The target is the tRNA threonylcarbamoyladenosine biosynthesis protein TsaE, and the binder is a minibinder of 70 residues.

Target sequence: MTKELGVSGLEELACELAASVKPGDRYFLSGPLGAGKSTFARAFMRCLGVEGAIPSPTFIMDSVYSIRGSGLVVHHIDLYRLEGRREEMQMLGFEEILDSEAVVLIEWPERMEDYRERRGCTVSISNGVTPNSRRVKVEWNLAGY

Starting binder sequence: PSIKEKIVEKAEQIGFFQFVYEKVLEAYQEMMGEGDYQVAEILKKQLERIPKFLELLKKEYEELKEELAQ

Folding the sequences together gives this model.
């Protein structure tokens, strides 16, 4: 499913997806720098019930937040600064996180060599026809569901 | 990329993960102070992993420097 969306439309989509989140769900946020991945991620986490400040994960790599009223956490991971080697993923514990019941948002999932083969939702954000719009494609990989 | 470019990129990666360690430590201390022990325990695991990853990066950095010297 592909849509042309402004900022508020992107945030509404994020909230719609957040409403159906289950433990262990994964969201792969693909798109060029500045496309709106962090805007999507912040709205998504806010609608999940994350409270307080949600800074960009680019400077932290893996930001962890409690989901209000739940025993779950959400990991907001930015892989931009990784080379994408399996050793990096293992040493930083990302494979364990992906196999957990935590909700996971990953920016720059292309750094993982097999991300399209993994179960989860890929949200691809690219520039739209105007400077204020974005083309957004939502794809579910239901492998192993 | 050239060996010199790889050395620069590795040094930047090392600096970035040193900075990440400091930020995770700050977040850990904040979560402990707020009583969010579930998140704090997750952050503690990150504090244990990052130094080991930094040792790998530093080893690779030294290997690149040795390669350049040949």
């Amino acid at each position: 499913m592909t849509k042309e969306l402004g900022v508020s439309g992107l945030e509404e989509l994020a909230c719609e997806l957040a409403a159906s989140v289950k433990p262990g769900d994964r969201y792969f946020l693909s798109g060029p720098l500045g496309a709106g991945k962090s805007t999507f991620a912040r709205a998504f986490m806010r609608c999940l019930g994350v409270e307080g400040a949600i800074p960009s994960p680019t400077f932290i790599m893996d930001s962890v937040y409690s989901i209000r009223g739940s025993g779950l956490v959400v990991h907001h991971i930015d892989l931009y600064r990784l080379e994408g080697r399996r050793e990096e993923m293992q040493m930083l514990g990302f494979e364990e996180i992906l196999d957990s019941e935590a909700v996971v948002l990953i920016e720059w999932p292309e750094r993982m060599e097999d991300y399209r083969e993994r179960r989860g939702c890929t949200v691809s954000i690219s520039n739209g026809v105007t400077p204020n719009s974005r083309r957004v494609k939502v794809e579910w990989n239901l492998a192993g569901y | 990329p050239s060996i010199k470019e790889k050395i620069v990129e590795k040094a930047e990666q090392i600096g970035f993960f040193q900075f990440v360690y400091e930020k995770v430590l700050e977040a850990y201390q904040e979560m402990m102070g707020e009583g969010d022990y579930q998140v704090a325990e997750i952050l503690k695991k990150q504090l244990e992993r990052i130094p080991k990853f930094l040792e790998l990066l530093k080893k690779e950095y030294e290997e690149l420097k040795e390669e350049l010297a040949q």

The structures and the binding outcomes described here are all computed predictions, and none of them has been measured in the laboratory.

The first variant, p.Arg49Lys + p.Leu56Phe, alters two positions on the binder's helix 2. In the starting design, Arg49 lies against the target's Leu92 and Gly93 and forms a salt bridge with its Glu96, while Leu56 rests on the target's Glu87 and Met91. For the p.Arg49Lys + p.Leu56Phe variant, the predicted binding affinity holds steady, and the starting design remains the running best. Lys49 keeps every contact of Arg49, and Phe56 adds the target's Arg85 to those of Leu56. The likely reason for the small effect is that lysine preserves the positive charge facing Glu96.

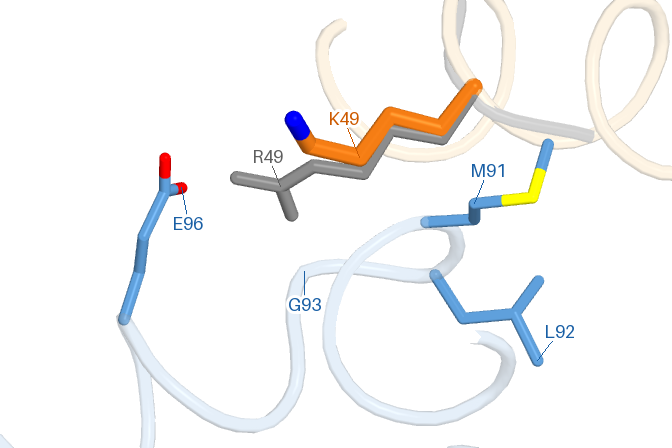
Close-up of p.Arg49Lys, with the old side chain in gray, the new one in orange and the target's Met91, Leu92, Gly93 and Glu96 in blue. The close-ups each come from a single predicted structure, whose polar contacts are dashed; the text follows the consensus of the predictions, so the two can differ.

The next variant joins p.Val39His + p.Phe53Tyr, again on helix 2. Val39 sits against the target's Val64 and Ser66, and Phe53 fills a patch formed by the target's Leu82, Glu88, Met91 and Leu92. p.Val39His + p.Phe53Tyr: a worse binder, according to the prediction, so the starting design is retained. His39 hydrogen-bonds to Ser66 but no longer covers Val64; Tyr53 gains a hydrogen bond to Glu88 but loses Leu82. Elsewhere, the binder's Asp36 and Gln38 also lose their contacts. Both swaps bring polarity to largely greasy surroundings, which probably costs more than the new hydrogen bonds return, although the two effects cannot be separated.

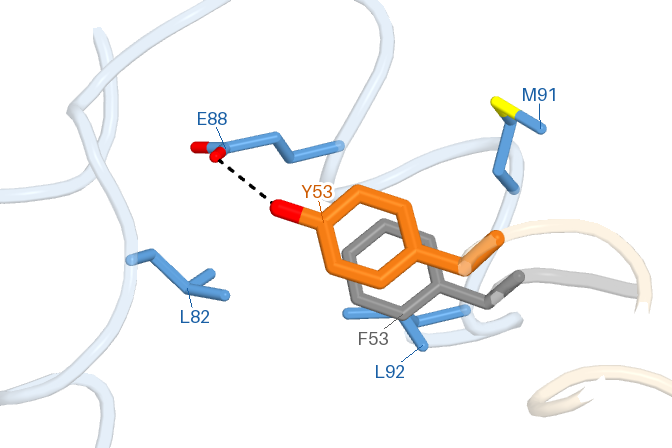
Close-up of p.Phe53Tyr, with the target's Leu82, Glu88, Met91 and Leu92.

The variant p.Glu48Lys + p.Leu56Phe returns to position 56. Glu48, on helix 2, has no lasting contact with the target, and Leu56 again lies on the target's Glu87 and Met91. Basically, p.Glu48Lys + p.Leu56Phe pushes predicted binding upward, and this variant becomes the running best. Lys48 still touches nothing steadily, whereas Phe56 reaches Arg85 as well as Glu87 and Met91. The broader aromatic surface is a plausible contributor, but the same phenylalanine brings no change alongside p.Arg49Lys, so the credit remains shared with Lys48.

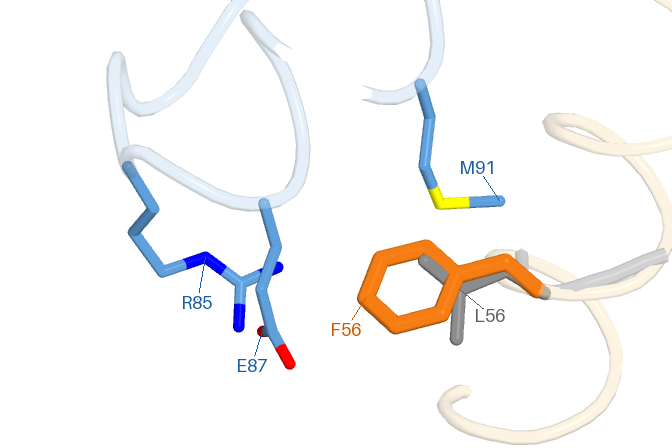
Close-up of p.Leu56Phe, with the target's Arg85, Glu87 and Met91.

From this new running best, the variant p.Arg49Lys + p.Glu60Asn tests two charged residues of helix 2. Arg49 has the same contacts as before, and Glu60 forms a salt bridge with the target's Arg85. With p.Arg49Lys + p.Glu60Asn installed, the binder is expected to prove an inferior binder, and it is not carried forward. Lys49 again reproduces the contacts of Arg49, but Asn60 meets nothing steadily. The binder's Lys45 also loses a salt bridge with Glu96, and Phe56 its contact with Arg85. Asparagine carries no charge to pair with Arg85, which may explain part of the decline.

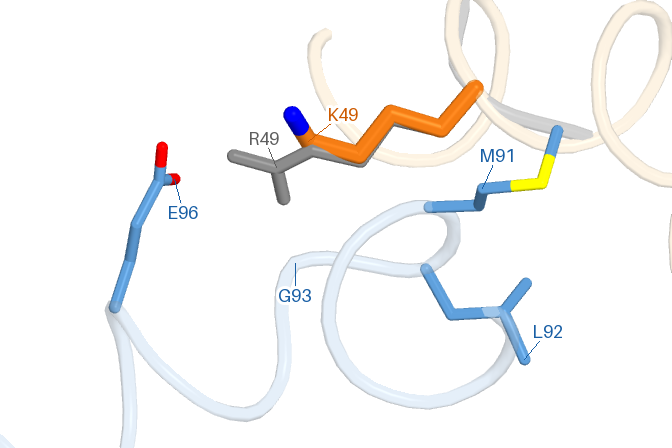
Close-up of p.Arg49Lys, with the target's Met91, Leu92, Gly93 and Glu96.

The variant p.Phe17Trp + p.Glu60Gly pairs a helix 1 swap with another at position 60. Phe17 lies against the target's Met61, Leu82 and Leu92, and Glu60 holds its salt bridge with Arg85. Once p.Phe17Trp + p.Glu60Gly is made, the binder is predicted to grip the target more loosely than the running best does, and the running best stands. Trp17 keeps all three neighbors, while Gly60 has no side chain with which to reach Arg85. On helix 1, Lys10 loses its salt bridge with Glu83 and Gln13 its hydrogen bond to the backbone of Arg81, though Lys23 gains contact with Ile60. Glycine also tends to loosen a helix, so it is a reasonable suspect, but not an isolated one.

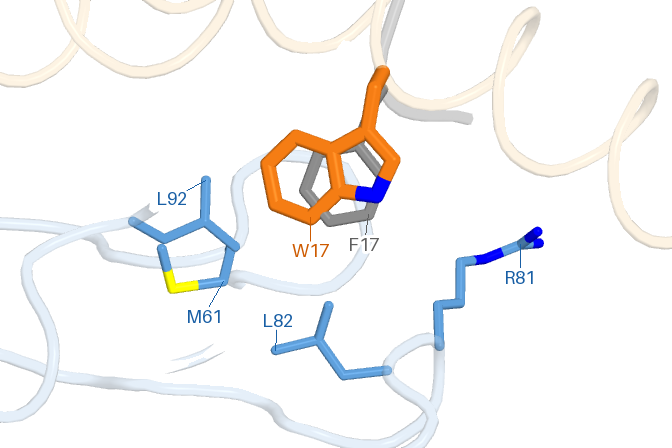
Close-up of p.Phe17Trp, with the target's Met61, Arg81, Leu82 and Leu92.

The variant p.Glu9Trp + p.Phe19Met alters helix 1 only. Glu9 has no steady partner on the target, and Phe19 rests on the target's Phe59. Binding of the target after p.Glu9Trp + p.Phe19Met improves in the prediction, and the variant becomes the running best. Trp9 now covers the target's Arg81, Leu82 and Glu83, while Met19 retains Phe59. The large aromatic ring probably buries surface that the glutamate leaves open, though Met19 may also contribute.

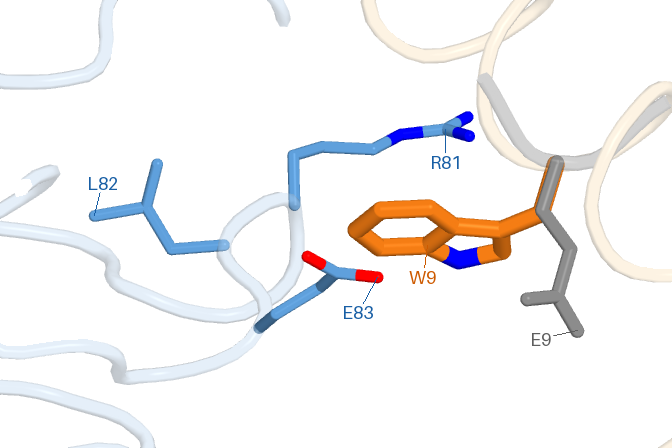
Close-up of p.Glu9Trp, with the target's Arg81, Leu82 and Glu83.

The variant p.Lys10Trp + p.Lys23Tyr replaces two lysines on helix 1. Lys10 lies near the target's Arg85, a pairing of like charges, and Lys23 only grazes Phe59. For the p.Lys10Trp + p.Lys23Tyr variant, the predicted binding affinity declines sharply, and both lysines stay. Trp10 finds no steady partner, and Tyr23 only skims Ile60. Trp9 loses Arg81, Gln13 its hydrogen bond to Glu88, and Phe56 its contact with Arg85. The relief of like charge evidently does not compensate; a bulky, greasy residue without a partner on the target is a likely liability.

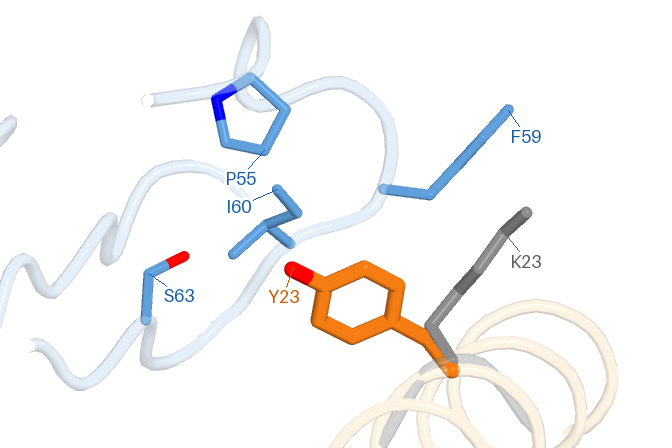
Close-up of p.Lys23Tyr, with the target's Pro55, Phe59, Ile60 and Ser63.

The variant p.Trp9Leu + p.Met19Phe revisits two recently changed positions and restores the original phenylalanine at 19. Trp9 covers the target's Arg81, Leu82 and Glu83; Met19 rests on Phe59. p.Trp9Leu + p.Met19Phe: a worse binder, as modelled, and the running best is unchanged. Leu9 reaches none of the three residues steadily, whereas Phe19 still meets Phe59. Leucine is probably too small to replace the tryptophan, although the paired swap leaves some doubt.

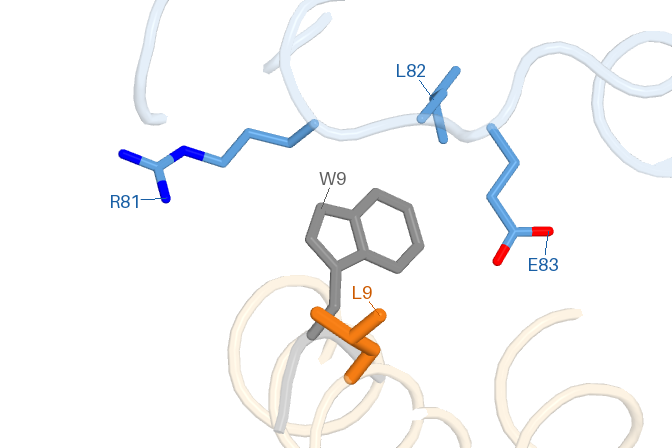
Close-up of p.Trp9Leu, with the target's Arg81, Leu82 and Glu83.

The variant p.Leu43Glu + p.Phe53Leu lies on helix 2. Leu43 is set against the target's Val64, and Phe53 against Leu82, Glu88, Met91 and Leu92. Basically, p.Leu43Glu + p.Phe53Leu pushes predicted binding downward, and neither swap is kept. Glu43 has no steady contact, and Leu53 retains all its neighbors except Leu82. A charged side chain suits greasy Val64 poorly, and the smaller Leu53 may add to the loss.

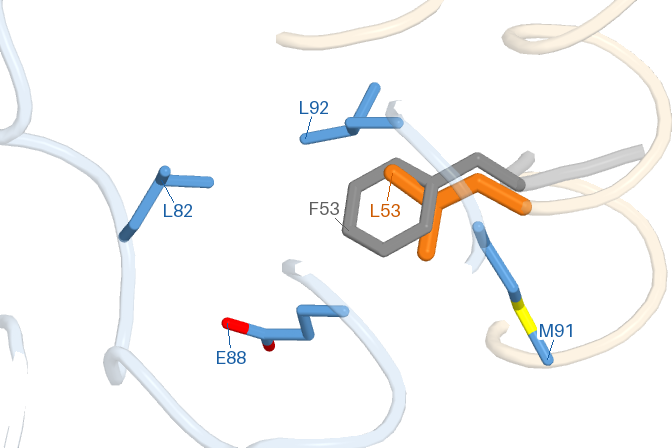
Close-up of p.Phe53Leu, with the target's Leu82, Glu88, Met91 and Leu92.

The variant p.Lys45Arg + p.Gln46Trp alters adjacent residues of helix 2. Lys45 forms a salt bridge with the target's Glu96, and Gln46 lightly touches Asp62. With p.Lys45Arg + p.Gln46Trp installed, the binder is expected to prove a far inferior binder, so the running best continues. Arg45 makes no steady contact despite its positive charge. Trp46 settles against Pro57, Thr58 and Leu92, but the whole binder shifts: Phe16 and Met19 leave Phe59, and Asp36 loses its hydrogen bond to Ser66. The bulk of tryptophan plausibly forces this displacement.

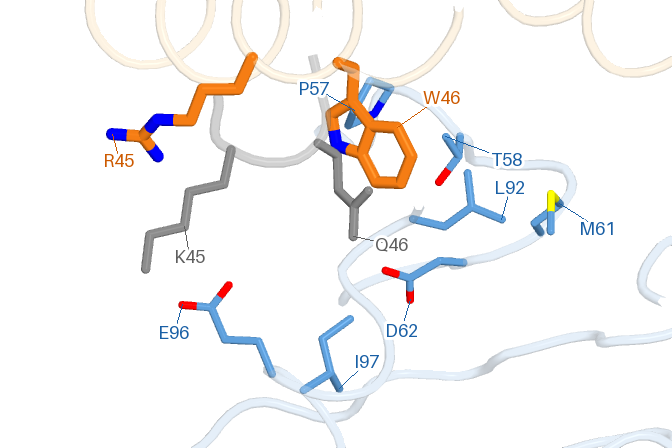
Close-up of p.Gln46Trp and p.Lys45Arg, with the target's Pro57, Thr58, Met61, Asp62, Leu92, Glu96 and Ile97.

The variant p.Val20Ser + p.Lys23Asn introduces two smaller side chains on helix 1. Val20 lightly touches the target's Phe59 and Met61, and Lys23 touches Phe59 just as lightly. Once p.Val20Ser + p.Lys23Asn is made, the binder is predicted to grip the target more tightly than the running best does, and it takes over as the running best. Ser20 hydrogen-bonds to the backbone of Phe59; Asn23 does the same to the backbone of Thr58 and also rests on Ile60. Small polar groups probably suit this exposed loop backbone, though the share of each is unknown.

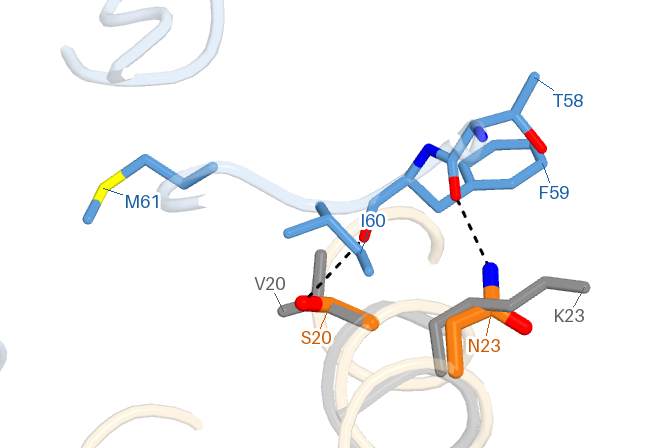
Close-up of p.Val20Ser and p.Lys23Asn, with the target's Thr58, Phe59, Ile60 and Met61.

The variant p.Gln46Glu + p.Glu60Val changes two helix 2 positions. In the new running best, Gln46 lies against the target's Asp62 and hydrogen-bonds to both its side chain and its backbone, while Glu60 pairs with Arg85. Binding of the target after p.Gln46Glu + p.Glu60Val deteriorates markedly in the prediction, and the swaps are dropped. Glu46 only brushes Phe59 and Asp62, and Val60 has no steady partner. Asn23 loses its hydrogen bond to Thr58, and Phe56 its contact with Arg85. Repulsion between Glu46 and the like-charged Asp62 is a probable cause, alongside the lost salt bridge.

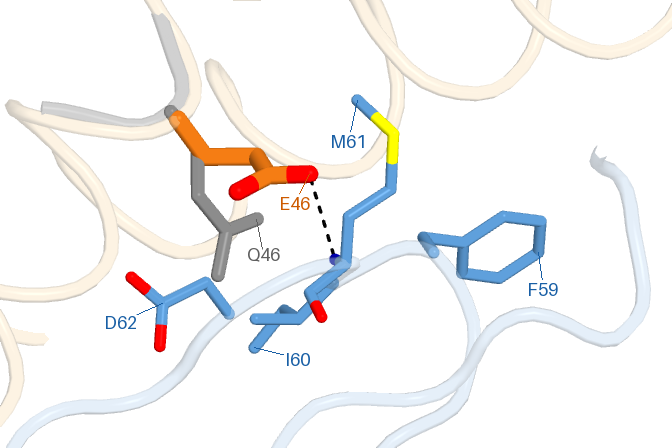
Close-up of p.Gln46Glu, with the old binder laid onto the new pose and the target's Phe59, Ile60, Met61 and Asp62.

The variant p.Gln46Ala + p.Glu62Ala trims two side chains on helix 2. Gln46 has the contacts with Asp62 just described, and Glu62 has none that last. For the p.Gln46Ala + p.Glu62Ala variant, the predicted binding affinity holds steady, and the running best is kept. Neither alanine touches the target steadily. The lost hydrogen bonds therefore appear to be worth little, unless the removal of Glu62 offsets them; unlike glutamate, alanine brings no negative charge toward Asp62.

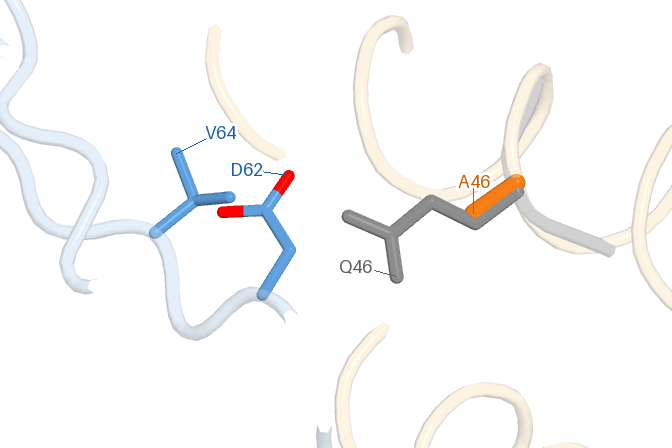
Close-up of p.Gln46Ala, with the target's Asp62 and Val64.

The variant p.Phe16Met + p.Lys45Arg spans both helices. Phe16, on helix 1, covers the target's Phe59, Ile60, Met61 and Arg81, and Lys45 pairs with Glu96. p.Phe16Met + p.Lys45Arg: a worse binder, by prediction, and the running best holds. Met16 keeps only Phe59 and Arg81, and Arg45 again lacks a steady contact. Arg49 gains hydrogen bonds to the backbone of Gln90 and Met91, while Asn23 loses its own to Thr58. The narrower methionine probably covers less greasy surface, but the lost salt bridge may matter equally.

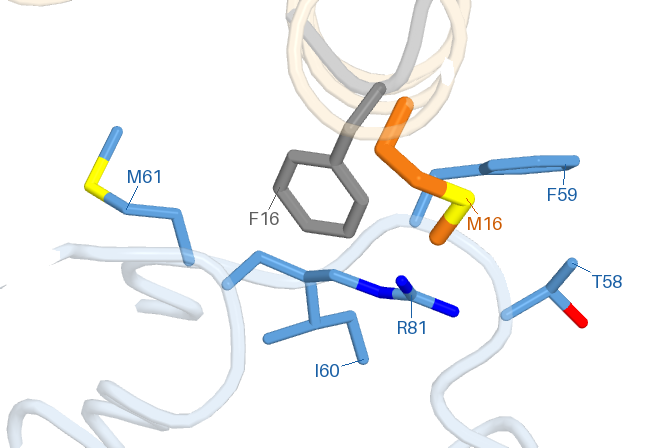
Close-up of p.Phe16Met, with the target's Thr58, Phe59, Ile60, Met61 and Arg81.

The variant p.Ile42Gln + p.Glu60Gln places two glutamines on helix 2. Ile42 lies against the target's Val64 and Val73, and Glu60 pairs with Arg85. Basically, p.Ile42Gln + p.Glu60Gln pushes predicted binding nowhere, and the running best stays in place. Gln42 keeps Val64 and exchanges Val73 for His75, while Gln60 loses the salt bridge. Val39 gains Tyr65, but Phe56 loses Arg85. The retained cover at position 42 may help, yet the contacts do not fully explain why the loss at 60 costs so little here.

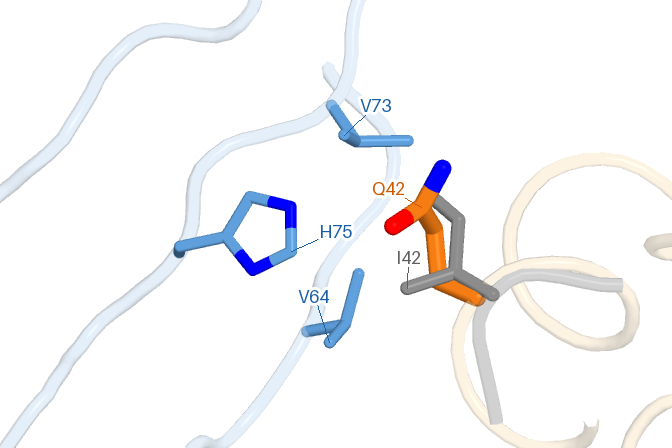
Close-up of p.Ile42Gln, with the target's Val64, Val73 and His75.

The variant p.Glu12His + p.Asp36Ser alters helix 1 and the loop between the helices. Glu12 forms a salt bridge with the target's Arg81, and Asp36 hydrogen-bonds to Ser66. With p.Glu12His + p.Asp36Ser installed, the binder is expected to prove an equivalent binder, and the running best is not replaced. His12 only grazes Arg81, and Ser36 has no steady contact. Both interactions seem dispensable together, and the contacts do not show what makes up for them.

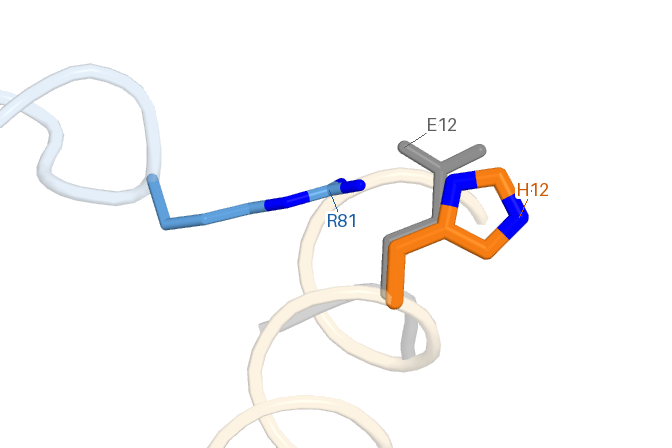
Close-up of p.Glu12His, with the target's Arg81.

The overall best is thus the variant that introduces p.Val20Ser + p.Lys23Asn, which also carries p.Glu9Trp, p.Phe19Met, p.Glu48Lys and p.Leu56Phe. It is predicted to bind far better than the starting design.

Final binder sequence: PSIKEKIVWKAEQIGFFQMSYENVLEAYQEMMGEGDYQVAEILKKQLKRIPKFLEFLKKEYEELKEELAQ

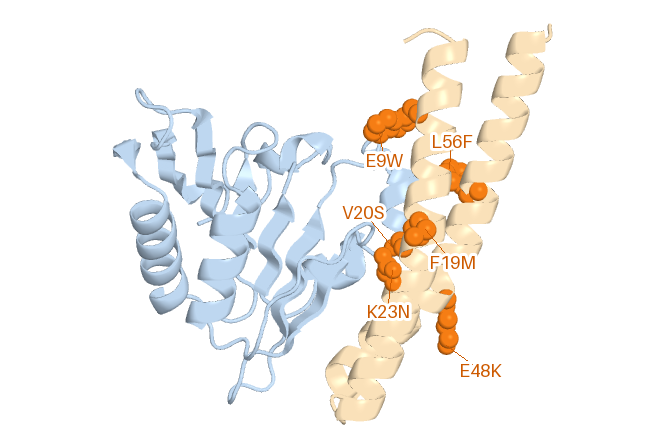
The whole final complex, with the target in pale blue, the binder in pale orange and the side chains that differ from the start as orange spheres.

Taken together, the predictions favor a binder that covers the greasy surface of TsaE with two helices and places polar groups only where they find partners. On helix 1, Phe16 and Phe17 supply aromatic cover, and a tryptophan at position 9 appears useful over Arg81 to Glu83. Position 19 needs a greasy side chain against Phe59, and positions 20 and 23 favor small polar ones that reach the loop backbone. On helix 2, Val39, Leu43 and Phe53 are best left greasy, with a full-sized, nonpolar aromatic at 53; Ile42 seems more tolerant. Phenylalanine at 56 looks helpful, though its benefit is never separated from that of Lys48.

Among the charges, Lys45 is favored over arginine opposite Glu96, since both variants with arginine there lose the salt bridge and are predicted to bind worse. Position 49 needs a positive charge, which either arginine or lysine supplies. Glu60 suits Arg85, but its value remains uncertain because glutamine is tolerated in one pairing. Position 46 accepts glutamine or alanine, whereas a negative charge beside Asp62 or a bulky tryptophan is best avoided, as is a large aromatic at position 10. Because nearly every result comes from paired swaps, these preferences are guides for further designs, not settled rules.